# A nanobody against the helical face of cytochrome c oxidase assembly factor 6

The surface this nanobody covers is built from helices, with two exposed leucines set among acidic side chains, arginines and asparagines. It belongs to the cytochrome c oxidase assembly factor 6 homolog from Panagrolaimomorpha.

Target sequence: MSSEVGLKNSRKKCYTARDLFLECFERNNESVNNCRLEYKNFEQNCPTSWVEHFIRKYKFDKYKEELKGRGIFTEDEKNVQKS

Starting nanobody (VHH, 121 residues): QVQLVESGGALVQPGGSLRLSCAASGFTFPIHVTRWYRQAPGKEREWVAGILLSNGDTSYEDSVEGRFTISRDDARNTVYLQMNSLKPEDTAVYYCAAVVEISPGTFRVYWGQGTQVTVSS

Predicted starting complex, target first:
């Protein structure tokens, strides 16, 4: 049995727990307190540093989506030349 | 047809007890988590308690911990909320929600219609 197979199974459990927690987190306005069950499950199935990483990544990805939703292209509209 | 049905809501005096049921039917995928929420008049819906069905772990909002207990009957596909030492602040419509993994990494939440709990002297 290779350790790679064991690591993949361990990561699968972690990713399932992560995704279950993140579903709760998004639905409950990013309240860990309202997702304590899913958070505990997340901590039990993932290394602590991964839990911290995935939450930071989630928040960063939401921030990036917020920036994309802003009217960044309005300056392009102001400068468009017609022929 | 997937369905969650809450029952057991009633009018009760302070200090009383009620048991709510959340009966699931028609689910083709296992339920991962069952959560209880409540919504009082003029307020936002708030989380109350949950059970992780893979291992039976439970968690409770601070104001209900020690008074409310989740249990389950897998044969009936039903989750219960035993509510003891009820207070007027517990007055609300209580909803159950079932979280189902419909494909790897993709979760869907199904809601019941709610059951009214009123705690009044």
């Amino acid at each position: 049995m290779s350790s790679e197979v064991g690591l993949k199974n361990s990561r699968k459990k972690c990713y399932t727990a992560r995704d279950l927690f993140l579903e709760c987190f998004e639905r409950n306005n990013e309240s860990v307190n309202n997702c304590r069950l899913e958070y505990k499950n997340f901590e039990q199935n993932c290394p602590t540093s991964w839990v911290e990483h995935f939450i930071r990544k989630y928040k960063f990805d939401k921030y990036k989506e917020e920036l994309k939703g802003r009217g960044i292209f309005t300056e392009d509209e102001k400068n468009v030349q017609k022929s | 047809q997937v369905q969650l049905v809450e029952s057991g809501g009633a009018l009760v005096q302070p200090g009383g007890s009620l048991r709510l049921s959340c009966a699931a039917s028609g689910f083709t995928f296992p339920i991962h988590v069952t959560r209880w929420y409540r919504q009082a008049p003029g307020k936002e819906r708030e989380w109350v308690a949950g059970i992780l069905l893979s291992n039976g772990d439970t968690s409770y909002e601070d104001s209900v911990e020690g008074r409310f207990t989740i249990s389950r009957d897998d044969a009936r596909n039903t989750v219960y909320l035993q509510m003891n030492s009820l207070k007027p602040e517990d007055t609300a419509v209580y909803y159950c929600a079932a979280v189902v993994e419909i494909s790897p990494g993709t979760f869907r939440v199904y809601w019941g219609q709610g059951t009214q709990v009123t705690v009044s002297s």

Residues are numbered sequentially along each chain, not by an antibody scheme. All structures and binding changes here are computed predictions, not lab measurements.

In the starting model, the binder's V33, V99 and F107 gather around target L20, while its L52 and S59 cover target L37. Binder R35, D57 and D62 supply salt bridges. Each step makes one or more substitutions in the parent, the best design so far.

## Step 1: G50F

G50F is predicted to diminish binding sharply. The CDR2 glycine only grazes target L37, and with phenylalanine the nanobody has no reliable placement. A large ring probably cannot fit where the backbone lies so near the target.

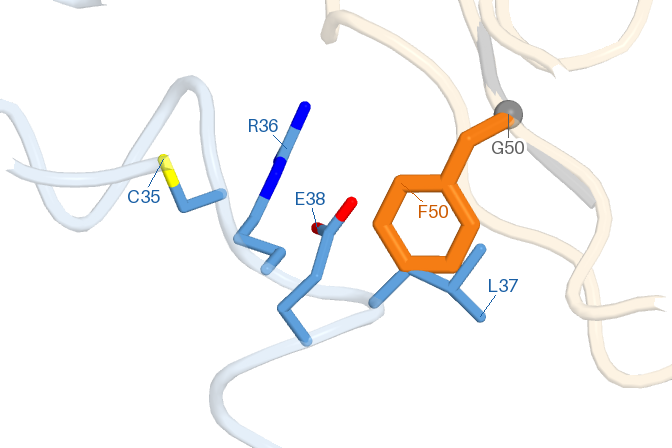
G50F laid onto the parent's pose, with the old residue gray, the new one orange, and target C35, R36, L37 and E38 blue. The close-ups each come from a single predicted structure, whose polar contacts are dashed; the text goes by what most predictions agree on, which may be fewer bonds.

## Step 2: V109S

With V109S, predicted affinity decreases. The CDR3 valine rests against target R27, and the serine variant cannot be docked with confidence. In this parent, losing the valine's nonpolar contact may be the cost.

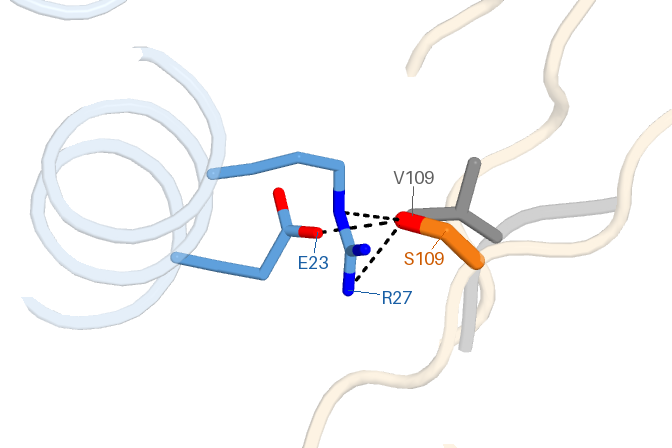
V109S beside target E23 and R27.

## Step 3: V33E

V33E brings a large predicted loss. In CDR1, V33 sits against target L20, whereas the glutamate variant finds no convincing position. Burying a charge beside a leucine, with target E38 nearby, is likely unfavorable.

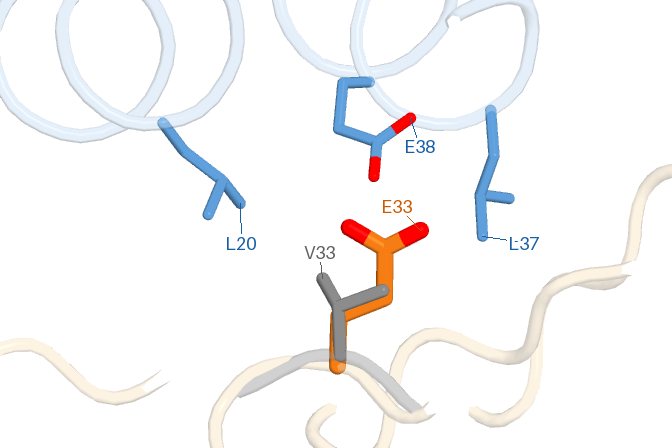
V33E laid onto the parent's pose near target L20, L37 and E38.

## Step 4: V99Y

The V99Y variant is expected to be a much weaker binder. This CDR3 valine also touches target L20. The tyrosine's contacts are uncertain, but its ring may be too bulky for a spot shared with binder V33 and F107.

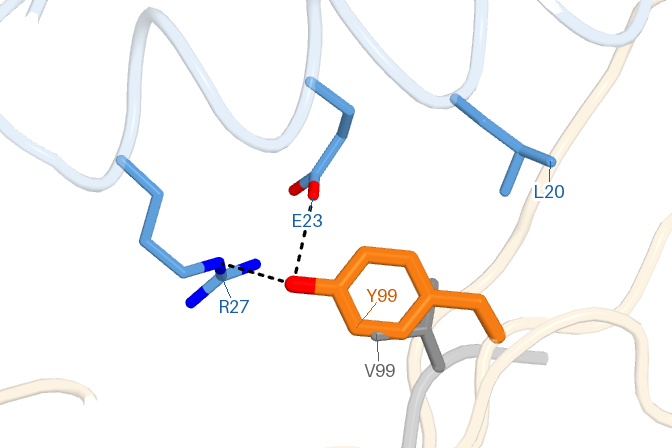
V99Y with target L20, E23 and R27.

## Step 5: R35Q+V99E

Predicted binding is far weaker with R35Q+V99E. The pair removes the salt bridges from binder R35 to target E23 and E38, and puts a charge where V99 meets target L20. No dependable complex emerges, and the two effects cannot be separated.

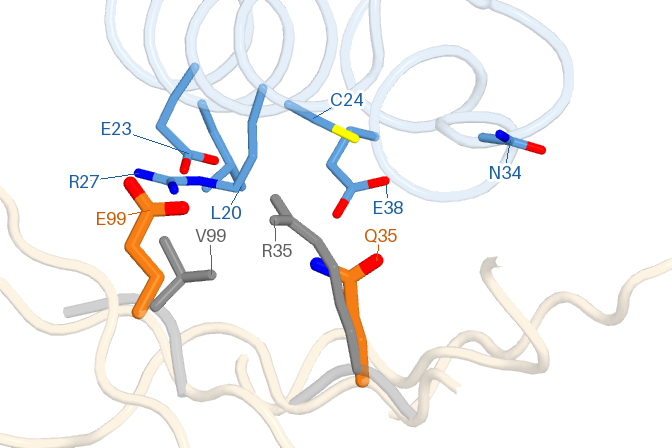
R35Q+V99E overlaid on the parent's pose, with target residues including L20, E23 and E38.

## Step 6: F29L+D57V+E101K

F29L+D57V+E101K gives a predicted loss. In the parent, F29 has no steady contact, E101 brushes target T16, and D57 forms a salt bridge with target K40. Losing that bridge is a plausible cause, though three residues change and the variant's placement is unresolved.

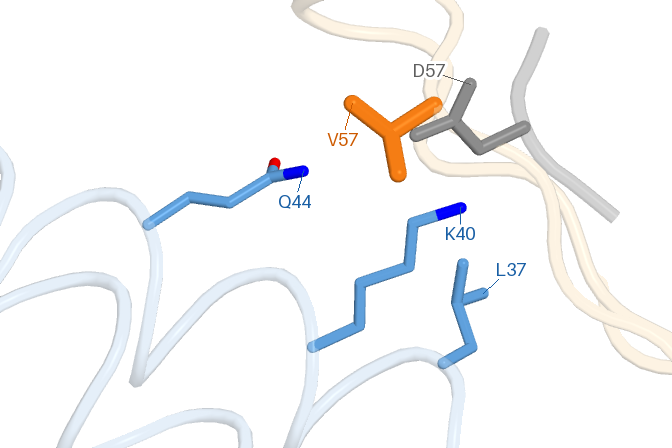
D57V near target L37, K40 and Q44.

## Step 7: T58W+S59W

Predicted affinity decreases steeply with T58W+S59W. Both original CDR2 residues meet target L37, S59 closely and T58 only lightly. The variant lacks a trustworthy binding geometry, perhaps because two tryptophans crowd this helix.

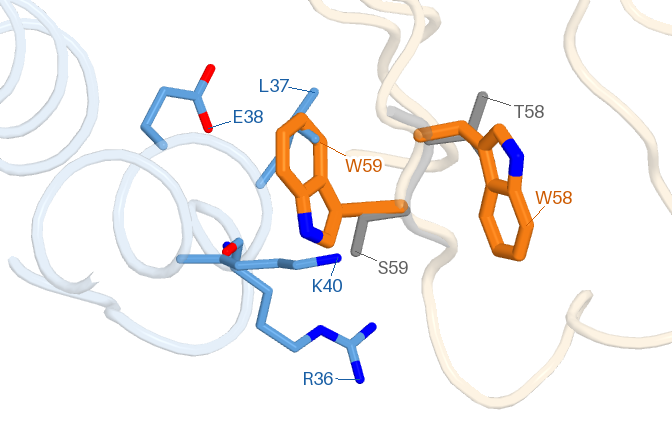
T58W+S59W laid onto the parent's pose beside target R36, L37, E38 and K40.

## Step 8: R35N

R35N is predicted to boost binding, and this variant replaces the starting design as parent. The CDR1 arginine bridges to target E23 and E38 and touches C24, but it also lies near the positive charge of target R27. Asparagine makes just a hydrogen bond to E38. Relief from repulsion or crowding may outweigh the lost salt bridges, so a charged residue is worth judging by all its neighbors.

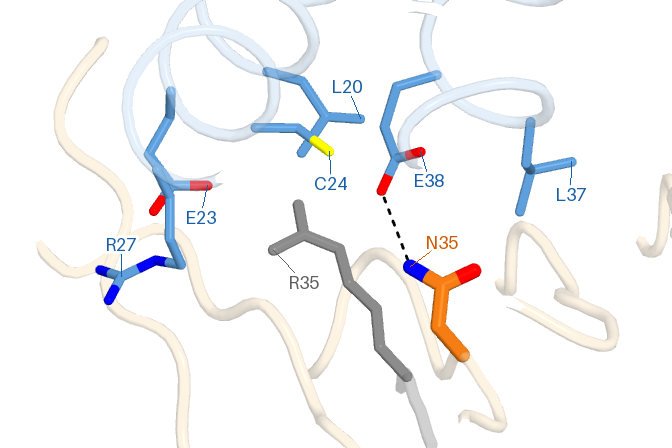
R35N among target residues including E23, C24, R27 and E38.

## Step 9: S103R+P104S+V109S

S103R+P104S+V109S yields a predicted gain, and all three substitutions carry forward. Binder positions 103 and 104 make no steady contact before or after. S109 still rests on target R27 and adds backbone and side-chain hydrogen bonds with target E23. In the framework, Y37 gains packing and a hydrogen bond with target N28, and R45 bonds to the backbone of target R27.

V109S alone is a predicted loss in step 2, so context seems to matter. Removing R35 may free target E23 for the serine, or the other two substitutions may reshape the loop.

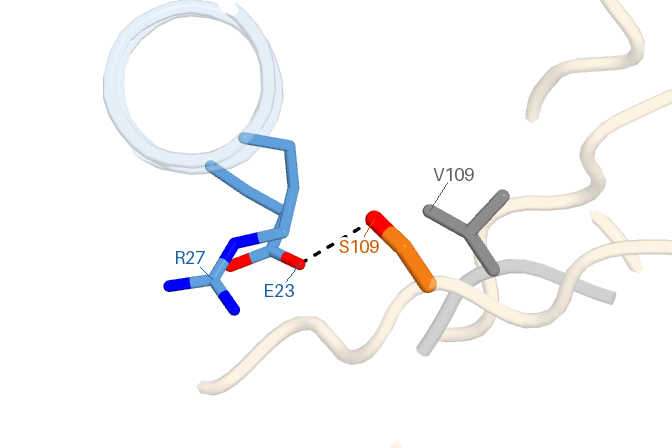
V109S next to target E23 and R27.

## Step 10: F107S+S109V

F107S+S109V is expected to make a far weaker binder. It removes both the ring lying across target D19, L20 and E23 and the hydroxyl that bonds to E23. The model can no longer place the nanobody reliably, which suggests that this stretch of CDR3 anchors it.

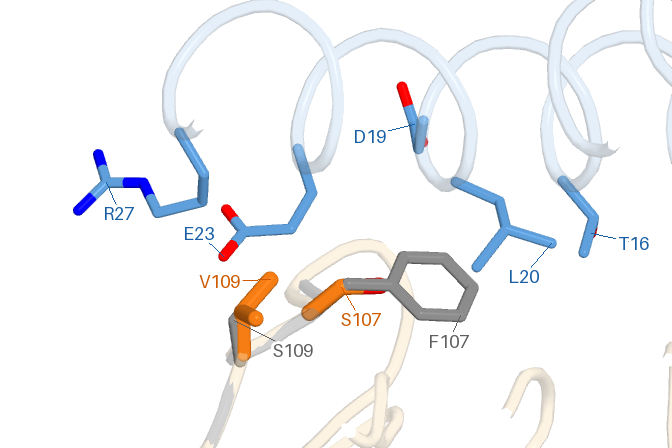
F107S+S109V overlaid on the parent's pose, with target T16, D19, L20, E23 and R27.

## Step 11: S109V

On its own, S109V causes a large predicted loss. Valine hardly reaches target E23, and the serine's hydrogen bonds disappear. Binder Y37 also lets go of target N28 and the N34 backbone, bonding to R27 instead. This reversal isolates S109 as important in this parent, possibly because it also holds the neighboring framework in register.

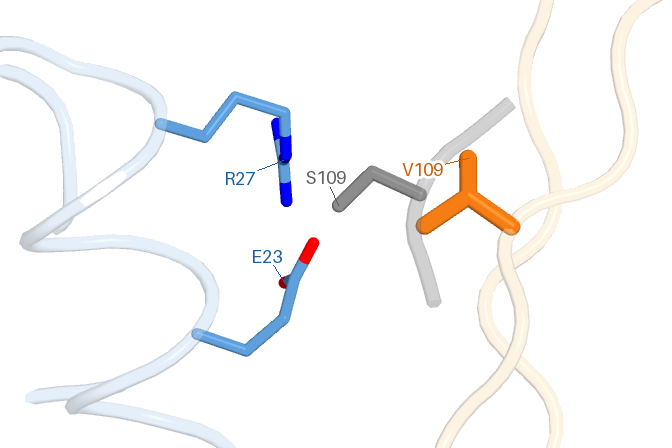
S109V beside target E23 and R27.

## Step 12: T106V+S109V

Predicted binding is weaker with T106V+S109V. Binder position 106 has no steady contact either way. V109 leans on target R27 without bonding to E23, while binder Y37 shifts toward R27 and binder R45 loses its hydrogen bond. The contacts do not clearly explain why the drop is milder than with S109V alone.

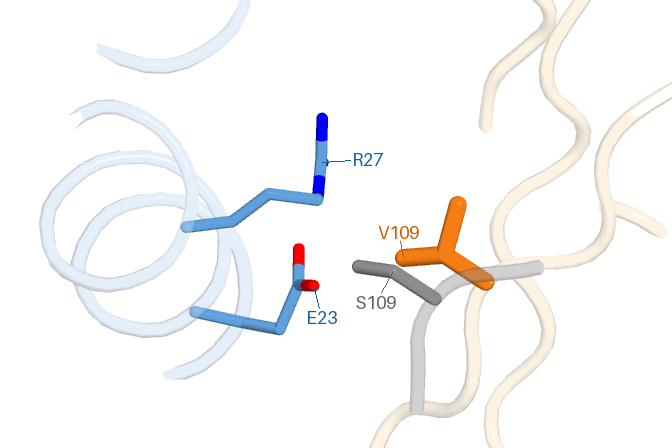
The S109V substitution with target E23 and R27.

## Step 13: H32Q+F107Y

Predicted affinity increases with H32Q+F107Y, making this the new parent. Binder H32 only skims target L20, whereas Q32 settles against it. Y107 keeps the phenylalanine's contacts with target D19, L20 and E23. Fuller coverage of the leucine could help, as could a more polar ring beside acidic residues, but neither substitution is tested alone.

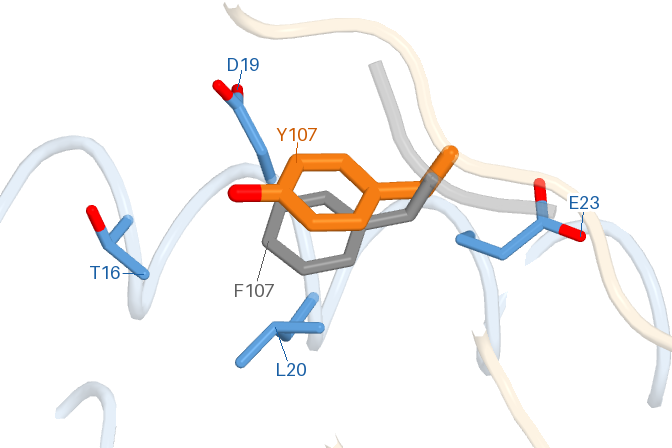
F107Y with target T16, D19, L20 and E23.

## Step 14: Y107S

Y107S is predicted to diminish binding greatly. Serine keeps contact with target E23 but loses D19 and L20, and binder E101 ends up near the like charge of target D19. Since serine also carries a hydroxyl, the broad ring appears to be what this position needs.

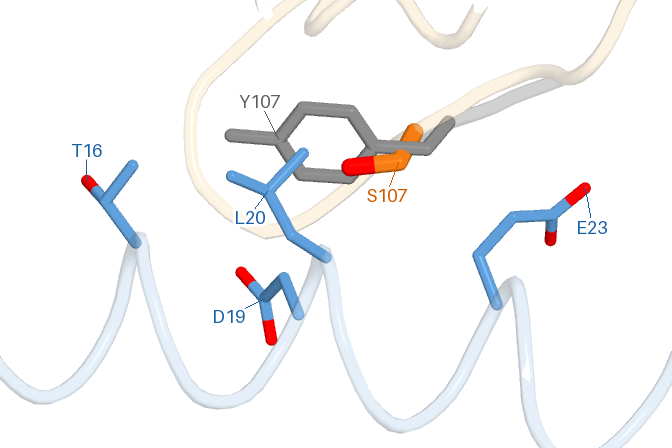
Y107S near target T16, D19, L20 and E23.

## Step 15: L52K+T58Y+S59E

A large predicted loss follows L52K+T58Y+S59E. Binder L52 touches target L37 and N41, while K52 hydrogen-bonds to N41 and leaves L37. E59 stays on L37 and adds a salt bridge to target K40, and position 58 remains marginal. The new polar contacts may not repay the lost leucine-to-leucine packing, though no single substitution can be blamed.

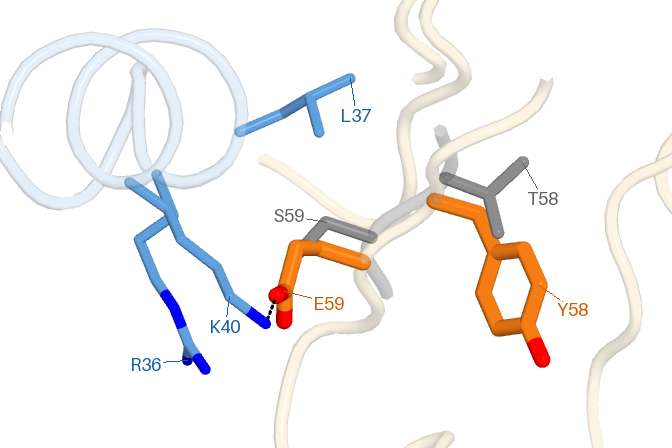
T58Y and S59E beside target R36, L37 and K40.

## Step 16: S109V

In the parent carrying Q32 and Y107, S109V decreases predicted affinity. Valine retains the contact with target R27 but gives up the hydrogen bonds to E23. Binder Y37 again bonds to R27 and loses its packing against target N28, supporting a link between the two binder positions.

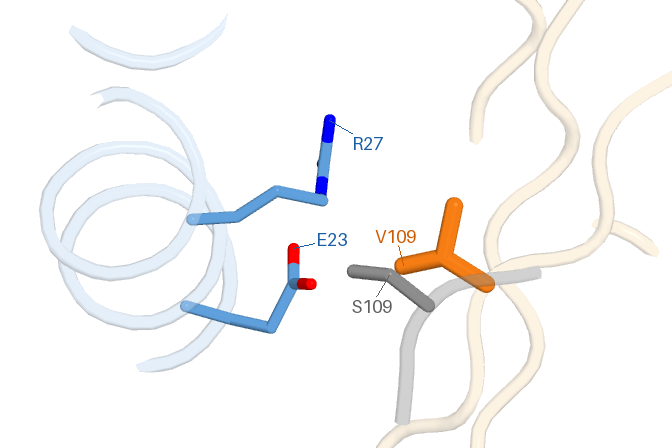
S109V next to target E23 and R27.

## Step 17: N35D+S109I

Predicted binding is much weaker with N35D+S109I, and the complex is too uncertain to read contacts from. Aspartate puts a negative charge where N35 bonds to target E38, and isoleucine has no hydroxyl to offer target E23. Either mismatch with these glutamates could contribute.

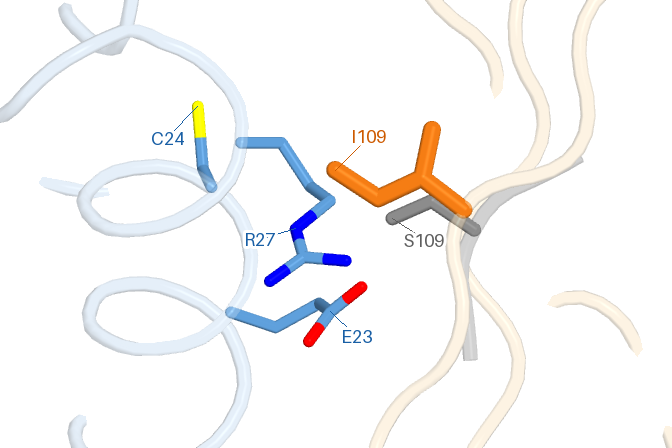
S109I laid onto the parent's pose near target E23, C24 and R27.

## Step 18: Q32K+I102L+S109V

The Q32K+I102L+S109V variant is expected to be a much weaker binder. K32 loses the glutamine's contact with target L20, and position 102 has no steady contact in either form. V109 forfeits the bonds to target E23, while binder Y37 releases target N28. The drop exceeds that of S109V alone in this parent, so uncovering L20 may add to the cost.

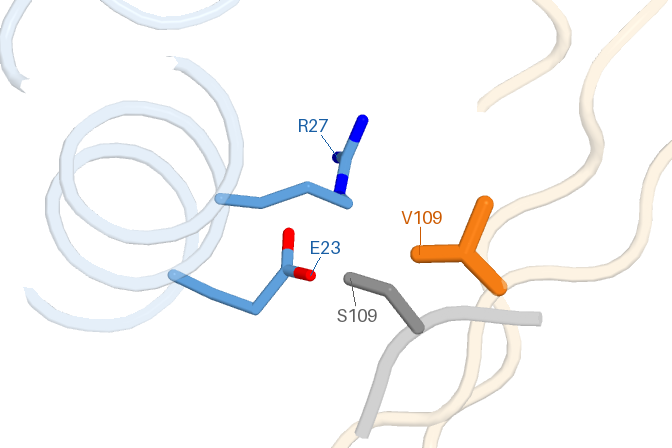
S109V with target E23 and R27.

## The final design: H32Q+R35N+S103R+P104S+F107Y+V109S

The best design is the one from step 13, which also carries the substitutions of steps 8 and 9. Its predicted binding is far stronger than the starting nanobody's, although confidence in the modelled interface is only moderate.

Final sequence: QVQLVESGGALVQPGGSLRLSCAASGFTFPIQVTNWYRQAPGKEREWVAGILLSNGDTSYEDSVEGRFTISRDDARNTVYLQMNSLKPEDTAVYYCAAVVEIRSGTYRSYWGQGTQVTVSS

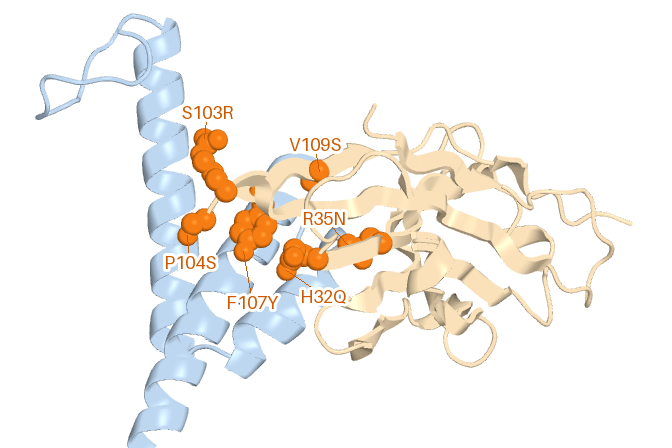
The final complex, with the target pale blue, the binder pale orange and the side chains that differ from the start as orange spheres.

## What this target wants from a binder

Around target L20, the predictions favor an aromatic ring at binder position 107 and compact valines at 33 and 99. Glutamine at 32 joins that contact, though its gain is seen only together with Y107. Around target L37, they favor keeping the binder's nonpolar L52 and its small G50 and S59.

The target's glutamates appear to suit short, neutral hydrogen-bond donors: binder N35 for E38, and binder S109 for E23. The serine is favored only in designs that also carry N35, R103 and S104. Framework residues Y37, W47 and D62, never substituted here, complete the modelled interface along target N28, N34 and R36.

The predictions argue against bulky rings at binder positions 50 and 99 or at 58 and 59 together, against charges facing the target's leucines, and against shrinking residue 107. Once S109 bonds to target E23, a nonpolar replacement is disfavored too. On this surface, close fit and well-placed hydrogen bonds seem to count for more than extra salt bridges.